Q: What are the target and the starting design?

A: The target is a general stress protein FMN-binding split barrel domain from Chryseolinea, and the design is a 91-residue minibinder. All structures and binding changes here are computed, not measured.

Target: MESNIEKLKALVGKCRVGMLGCWEDEETPIRFRPMSHVDVDDSGNLWFFTSADPEKMEQLKKHPAIQLTYSCENESTYLNISGAAHLSTNKGKMRELFNPYVKAWFPRGLEDPGIALLVVRPLEVEYWVSDENKMLQNQRLMGREEAIGAKDLHGKLHV

Starting binder: SVIAEVEIEYPDGSSAEMSLDRDGVAVVTIKANGKTVNLKIYLSKYDDPDKEIEKQFSELYEKYKDDEQIRKMLNFLYFMMLMFAKMFRRS

Modelled complex:
């Protein structure tokens, strides 16, 4: 039996880059930025390296809600994730997760004073799985009146 | 006033952008391969905006079936638009 966390790890494991949106305040639009997770842990948290200045840290404390979208065309897998996020400056965890791809964004590595970890806790994951790039057609088939073959094509996980 | 947006510029000069405002007006622009793809949906006009989103993106997906790059961008923006619509319903 596959738990919701195990299914989440399997789905996200197919993906490299997501679009992450955070709310900064009521008057600014949520803006999505590309981010690549470095880990999906056994508690279902997603880990990202990020730049964290004091303003971003304070904004995230006030507005921890996030949206995260993955579009994994090579695996015909798409995810919309709603959840909450926080920052971590745990140096041990950073050393554990650091890799060469992160160095491209942080050339000074862990010596960069602004480097931090963004930890995303998913609350709801909506997913779509399709064969051979027919996702838009499958979405029509998975609509209210066209759910034939939908058992493994569209679903939600509550984590 | 805009409540959500995404803007992407690719190395080859192509681009994709999408926005949603407080009145539920969603706008998409894709520029690729010398073509411009535009979409505008008034989400507040529909009891089930997800069905209208699916319909309009599916029509564009079929229209540009010979253009792999535009189709990939449409797939990506379709799922982002579903997320934008969810945020609009909750705002």
């Amino acid at each position: 039996m596959e738990s919701n966390i195990e299914k989440l790890k399997a789905l996200v494991g197919k993906c490299r880059v997501g679009m992450l949106g955070c709310w900064e305040d009521e008057e600014t639009p949520i803006r999505f930025r590309p981010m690549s997770h470095v880990d999906v842990d056994d508690s279902g948290n997603l880990w990202f390296f990020t730049s964290a200045d004091p303003e971003k840290m304070e904004q995230l404390k006030k507005h921890p809600a996030i949206q995260l979208t993955y579009s994994c065309e090579n695996e015909s897998t798409y995810l919309n994730i709603s959840g909450a996020a926080h920052l971590s400056t745990n140096k041990g965890k950073m050393r554990e997760l650091f890799n060469p791809y992160v160095k491209a964004w942080f050339p000074r590595g862990l010596e960069d004073p602004g480097i931090a970890l963004l930890v995303v806790r998913p609350l709801e994951v909506e997913y779509w799985v399709s064969d051979e790039n027919k996702m838009l057609q499958n979405q029509r088939l998975m609509g209210r009146e066209e759910a034939i073959g939908a058992k493994d094509l569209h679903g939600k996980l509550h984590v | 006033s805009v409540i959500a947006e995404v803007e992407i510029e690719y190395p080859d000069g192509s681009s994709a952008e999408m926005s949603l405002d407080r009145d539920g007006v969603a706008v998409v622009t894709i520029k690729a391969n010398g073509k411009t793809v535009n979409l505008k949906i008034y989400l507040s006009k529909y009891d089930d905006p997800d069905k209208e989103i699916e319909k309009q993106f599916s029509e564009l997906y079929e229209k540009y079936k010979d253009d792999e790059q535009i189709r990939k961008m449409l797939n990506f923006l379709y799922f982002m638009m579903l997320m934008f619509a969810k945020m609009f319903r909750r705002s």

Q: How does the binder sit?

A: Its first strand pairs with a target strand, with backbone hydrogen bonds from I3 and E5 to target I30 and F32. Its second helix lies across the target's sheet, placing F76, F79, M80, M83 and F84 against a patch that includes target M19, F32, Y78 and W128.

Q: Is R71Y/M83V predicted to improve on the start?

A: No, it is a step backward. Both changes are in the second helix, where R71 has no steady contact and M83 rests against target F32, Q67, L68 and N80. Valine may be too short there, but the mutant has no reliable pose to show which change matters.

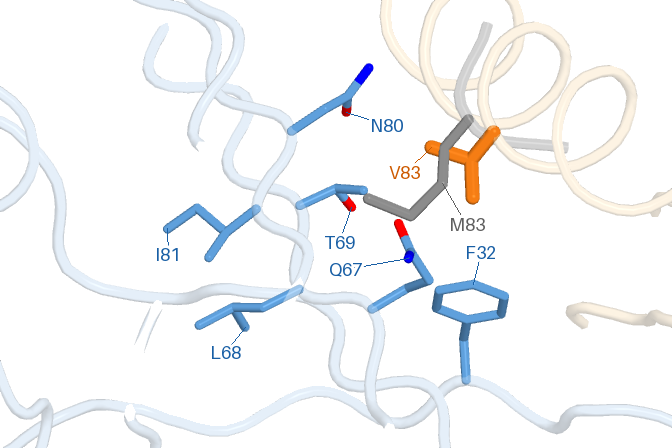
M83V near target F32, Q67 and N80, with the old side chain gray, the new one orange and target residues blue. In every panel, a dashed line is a polar contact in that particular model; the text follows the consensus of the predictions, so the two can differ.

Q: Is predicted binding lower or higher after L82F/M83K?

A: Lower. Binder L82, which touches target W128, grows bulkier, while its neighbor gains a charge. Burying lysine could be costly, though the placement is too uncertain to tell.

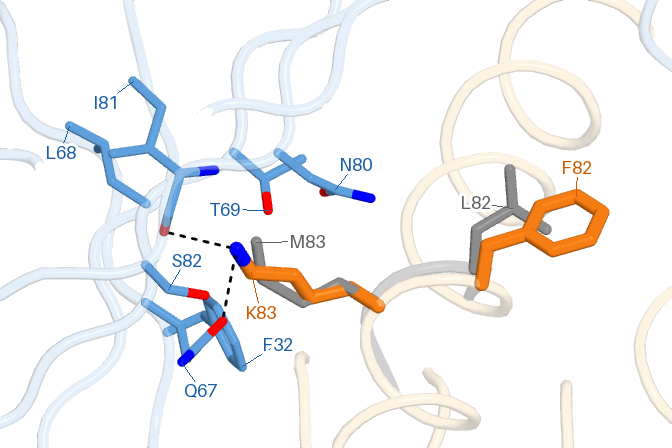
L82F/M83K near target F32, Q67 and N80.

Q: Would you keep N75P or drop it?

A: Drop it; predicted binding suffers. Binder N75 leans on target Y78. No dependable pose emerges with proline, which lacks a backbone NH and probably disturbs the second helix.

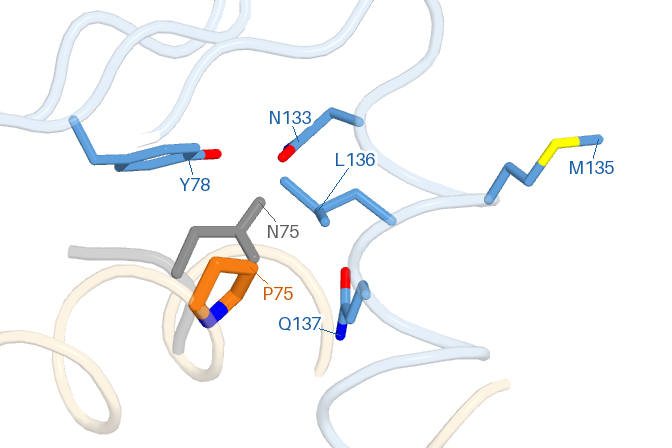
N75P near target Y78, M135 and L136.

Q: Does E54M/M87L beat the running best?

A: Yes, it is a predicted improvement, and both changes carry forward. In the first helix, E54 only grazes the target, whereas methionine settles against target Q139 and R140. In the second, L87 retains target W23 and Q67 but loses I30. Binder S58 also gains a hydrogen bond to the target L136 backbone. Added nonpolar packing may help, but neither change is isolated.

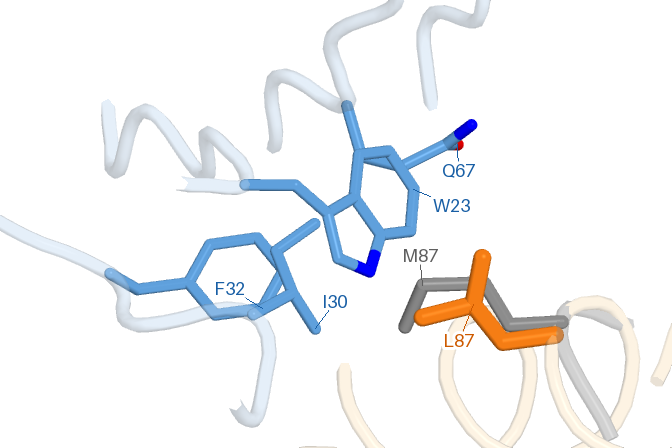
M87L near target W23, I30 and Q67.

Q: Which way does binding move with Y78Q?

A: Much higher in the prediction, so this becomes the running best. The second-helix tyrosine lies against target L136 and Q139, hydrogen bonding to the latter, while glutamine only brushes Q139. The binder shifts: F57 and S58 lose contacts, E5 gains a backbone bond to target F32, and N75 meets target E73 and hydrogen bonds to target Y78. Removing the ring may allow better seating elsewhere.

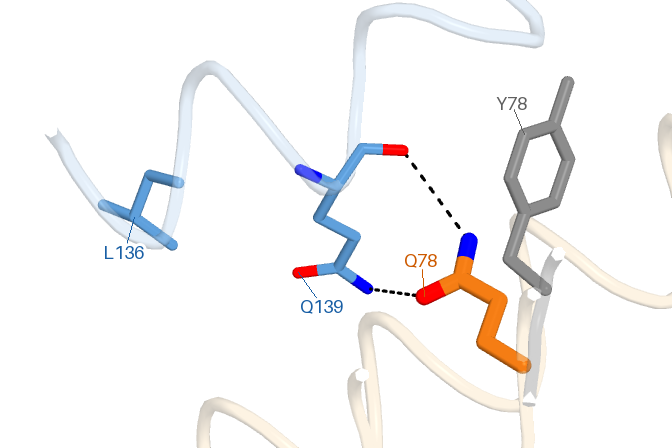
Y78Q near target L136 and Q139.

Q: Keep or drop E5Y/R90K?

A: Drop it; predicted binding falls sharply, with no trustworthy pose. Tyrosine cannot form binder E5's salt bridge to target R31, and might crowd the paired strands. R90, ending the second helix, hardly reaches target E124, but its share is unknown.

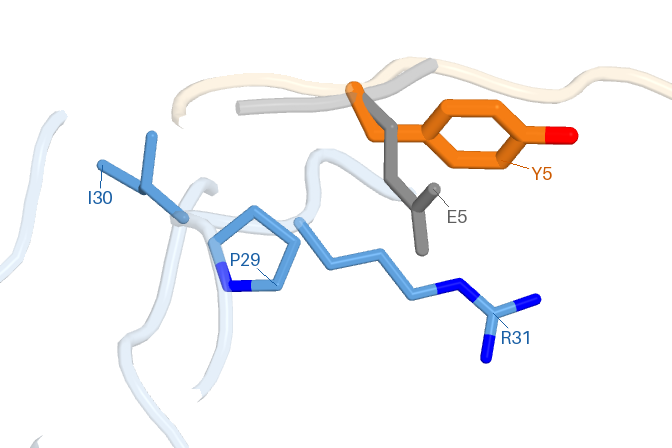
E5Y near target P29, I30 and R31.

Q: Is R71Q/Q78R an improvement?

A: No, it is predicted to be far worse. Binder R71 now contacts target M135, and Q78 skims Q139. The mutant moves a long, charged side chain along the helix, but without a settled pose the contacts cannot explain the loss.

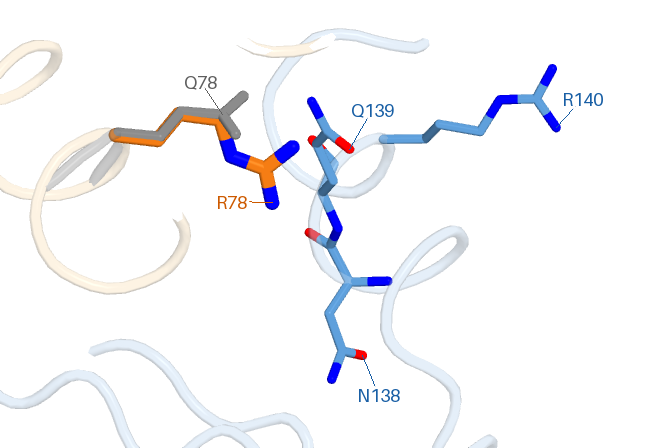
Q78R, laid onto the earlier design's pose, near target N138, Q139 and R140.

Q: Is binding lower or higher after E5G/F57E?

A: Predicted to be much lower, and the placement is unreliable. Glycine removes the salt bridge to target R31 and may loosen the pairing strand. F57, in the first helix, has no steady target contact, so a charge there might instead harm the binder's fold.

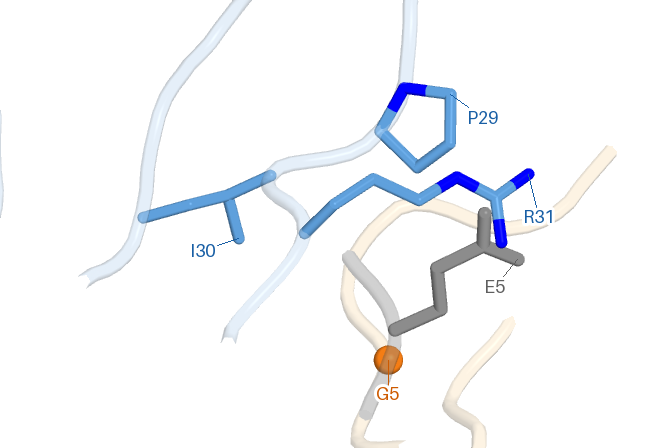
E5G near target P29, I30 and R31.

Q: Would you keep E5V/F76R?

A: Keep it; predicted binding improves, and both changes join the running best. V5 preserves the backbone bonds and touches target P29. Binder E7 takes over the salt bridge to target R31 and adds a backbone bond to F32. In the second helix, R76 retains phenylalanine's contact with target M19 and adds S71, although M80 loses target T69. Compact, strand-favoring valine may help extend the pairing, but the credit cannot be divided.

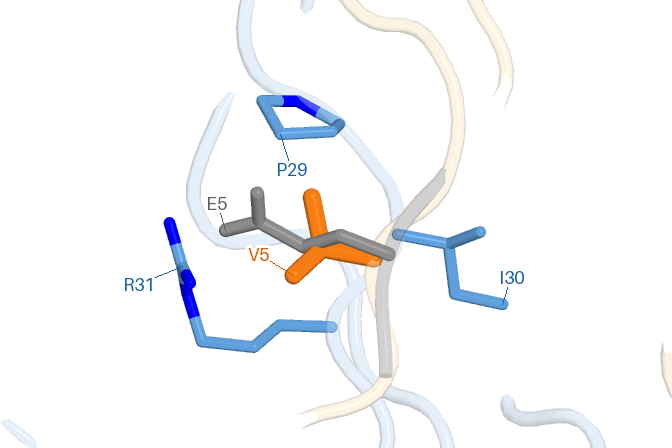
E5V near target P29, I30 and R31.

Q: Does V2L improve on that?

A: No, the prediction is a large step backward. Both side chains touch target P29 from the binder's opening loop, but the pose shifts. Despite new helix contacts, binder E7 loses its bonds to target R31 and F32. The longer leucine may pry the strands out of alignment.

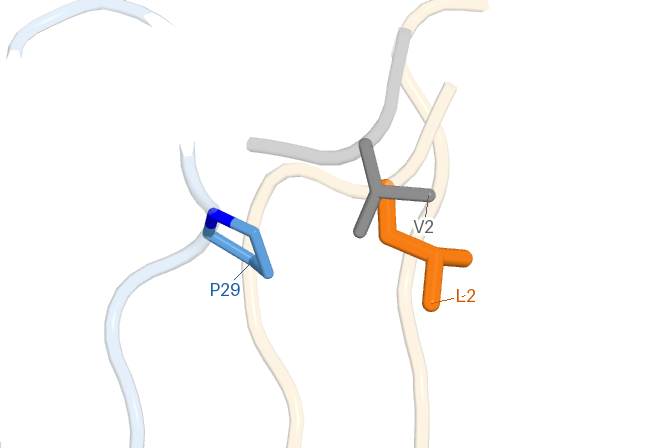
V2L beside target P29.

Q: Does A4Y/K86Y lower or raise binding?

A: It lowers predicted binding greatly. In the first strand, A4 just grazes target P29 and I30; in the second helix, K86 just reaches target E126. A ring might crowd the strand, or the lost charge might matter, but no convincing pose remains to decide.

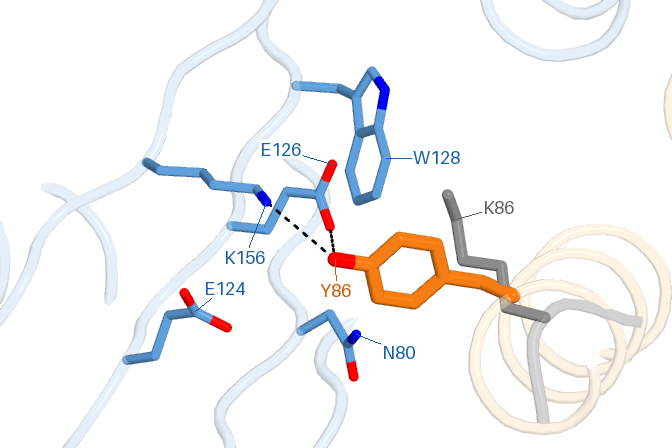
K86Y near target E124, E126 and W128.

Q: Keep or drop I3L/M54K?

A: Either way; predicted binding is essentially unchanged, so the running best stands. Binder L3 preserves the backbone bond to target I30, while K54 gives up methionine's packing against target Q139 and M142. That packing seems dispensable here, unless the changes offset each other.

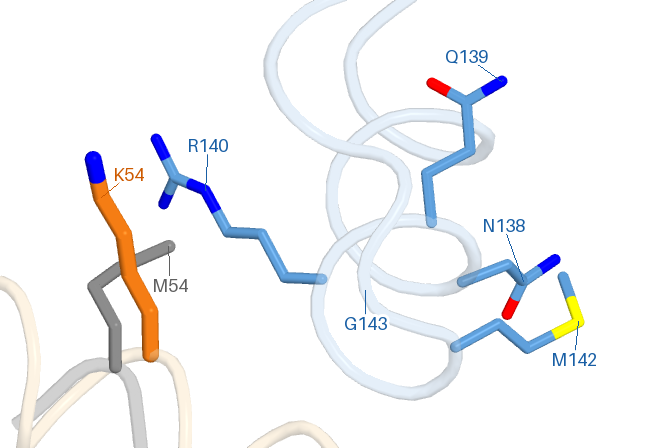
M54K near target Q139 and M142.

Q: Is I3W/A4I better than the running best?

A: No, it is predicted to be much worse. Binder W3 keeps the backbone bond to target I30 and I4 reaches F32, yet E7 loses its backbone bond to F32. The added bulk may distort the strand pairing.

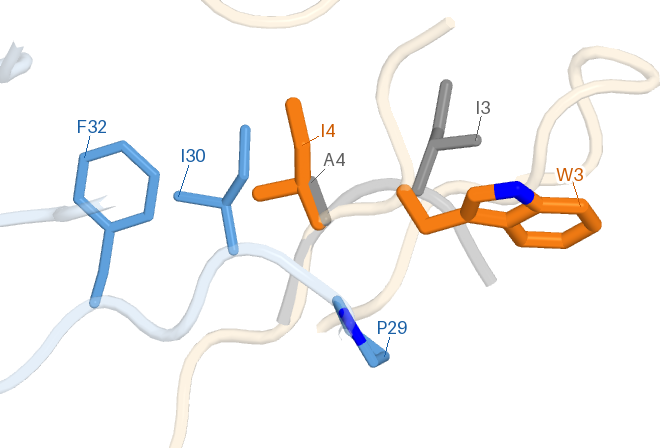
I3W/A4I near target P29, I30 and F32.

Q: Lower or higher after F79M?

A: Far lower, by prediction. The second-helix phenylalanine nestles among target T69, Y78, L79, W128 and M142. Methionine retains only Y78 and W128, with a backbone hydrogen bond to target N80, and binder E7 and N75 lose hydrogen bonds. This pocket appears to favor a broad, rigid ring.

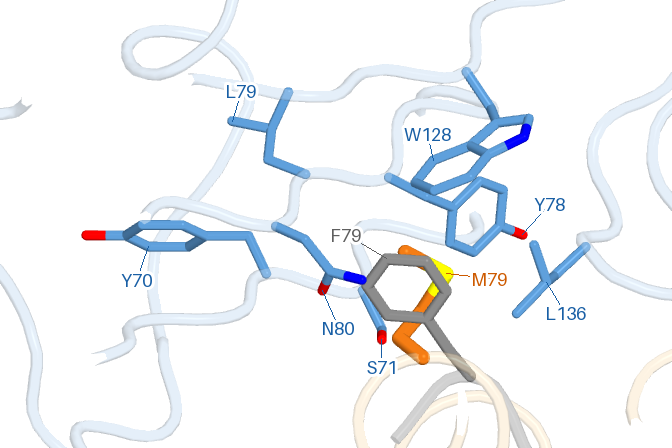
F79M near target Y78, L79 and W128.

Q: Would you keep A4M/Q78M?

A: Drop it; predicted binding suffers heavily. Binder M4 reaches target I30, and M78 only skims Q139, where glutamine now has no steady contact. Binder V2 loses target P29, E7 its backbone bond, and M83 target W128. All three replacements of A4 are larger and fare badly, suggesting limited room, though each comes with another change.

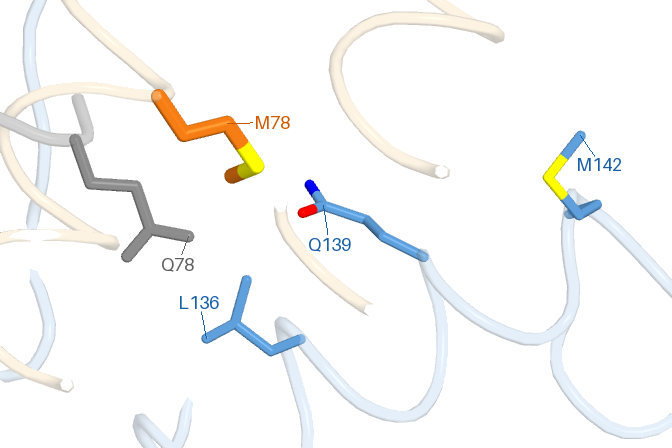
Q78M near target L136, Q139 and M142.

Q: Is V6M an improvement?

A: No, it is a large predicted setback. This strand valine rests on target F32, and methionine also reaches M19. Binder R76 gains a salt bridge to target E73, but E7 loses its bonds to R31 and F32. The extra reach seems to cost strand alignment.

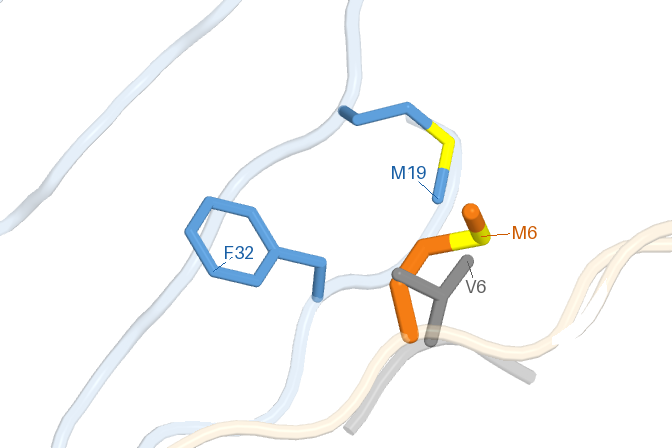
V6M near target M19 and F32.

Q: Where does E7D/I8L take binding?

A: Much lower in the model. Binder E7 forms salt bridges with target R31 and R33 and a backbone bond with F32; D7 holds none of them. L8 keeps target M19 but loses P34, and the pose shifts. Aspartate may be too short, although leucine could contribute.

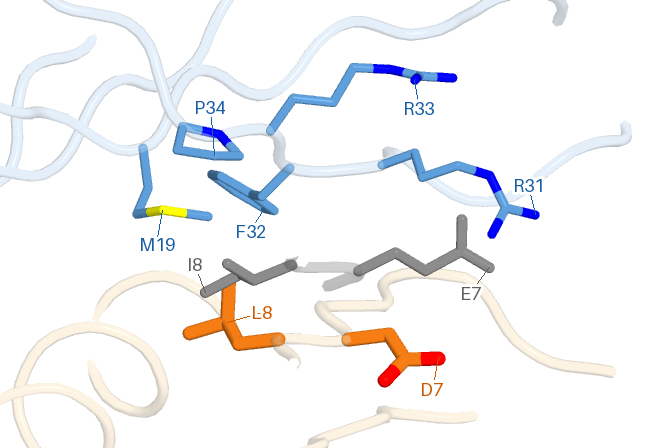
E7D/I8L near target R31, R33 and P34.

Q: Keep or drop F79Q/M83F?

A: Drop it; predicted binding weakens greatly. Binder Q79 hydrogen bonds to target N80 and the backbones of Y70 and L79, but no longer touches W128 or M142. F83 trades target N80 and W128 for F32 and Q67. The polar bonds apparently cannot make up for the lost packing.

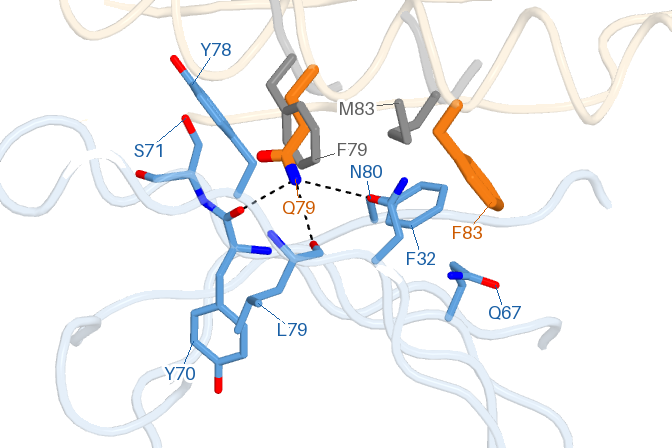
F79Q/M83F near target F32, Y78 and N80.

Q: Which design is best overall?

A: The one carrying E5V/E54M/F76R/Y78Q/M87L. It has a confidently modelled interface and is predicted to bind far better than the start.

Final binder: SVIAVVEIEYPDGSSAEMSLDRDGVAVVTIKANGKTVNLKIYLSKYDDPDKEIMKQFSELYEKYKDDEQIRKMLNRLQFMMLMFAKLFRRS

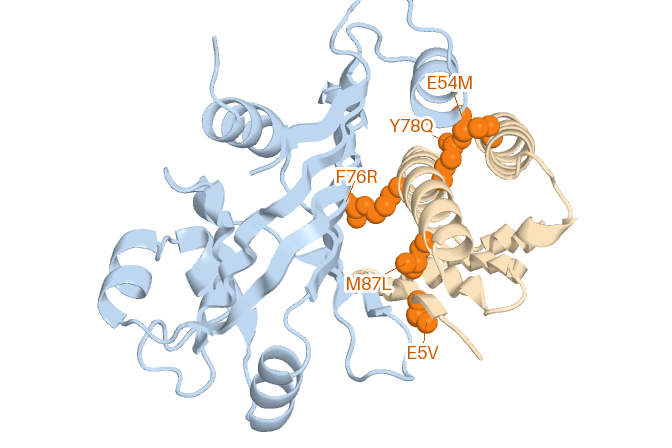
The final complex, with the target pale blue, the binder pale orange and side chains differing from the start as orange spheres.

Q: What does this target want from a binder?

A: The predictions favor a strand paired with target I30 and F32 through binder positions 3, 5 and 7. They favor compact side chains at V2, A4, V5 and V6, and a glutamate at 7 that reaches target R31 and R33.

In the second helix, they favor aromatic F79 in the pocket by target Y78 and W128, flanked by nonpolar M80, M83 and F84. N75 supplies a hydrogen bond, R76 is accommodated beside target M19 and S71, and glutamine is preferred to tyrosine at binder position 78.

They argue against proline at 75, losing the ring at 79 and, less conclusively, replacing M83. They also argue against enlarging the side chains at 2, 4 and 6, where added bulk repeatedly accompanies the loss of E7's backbone bond.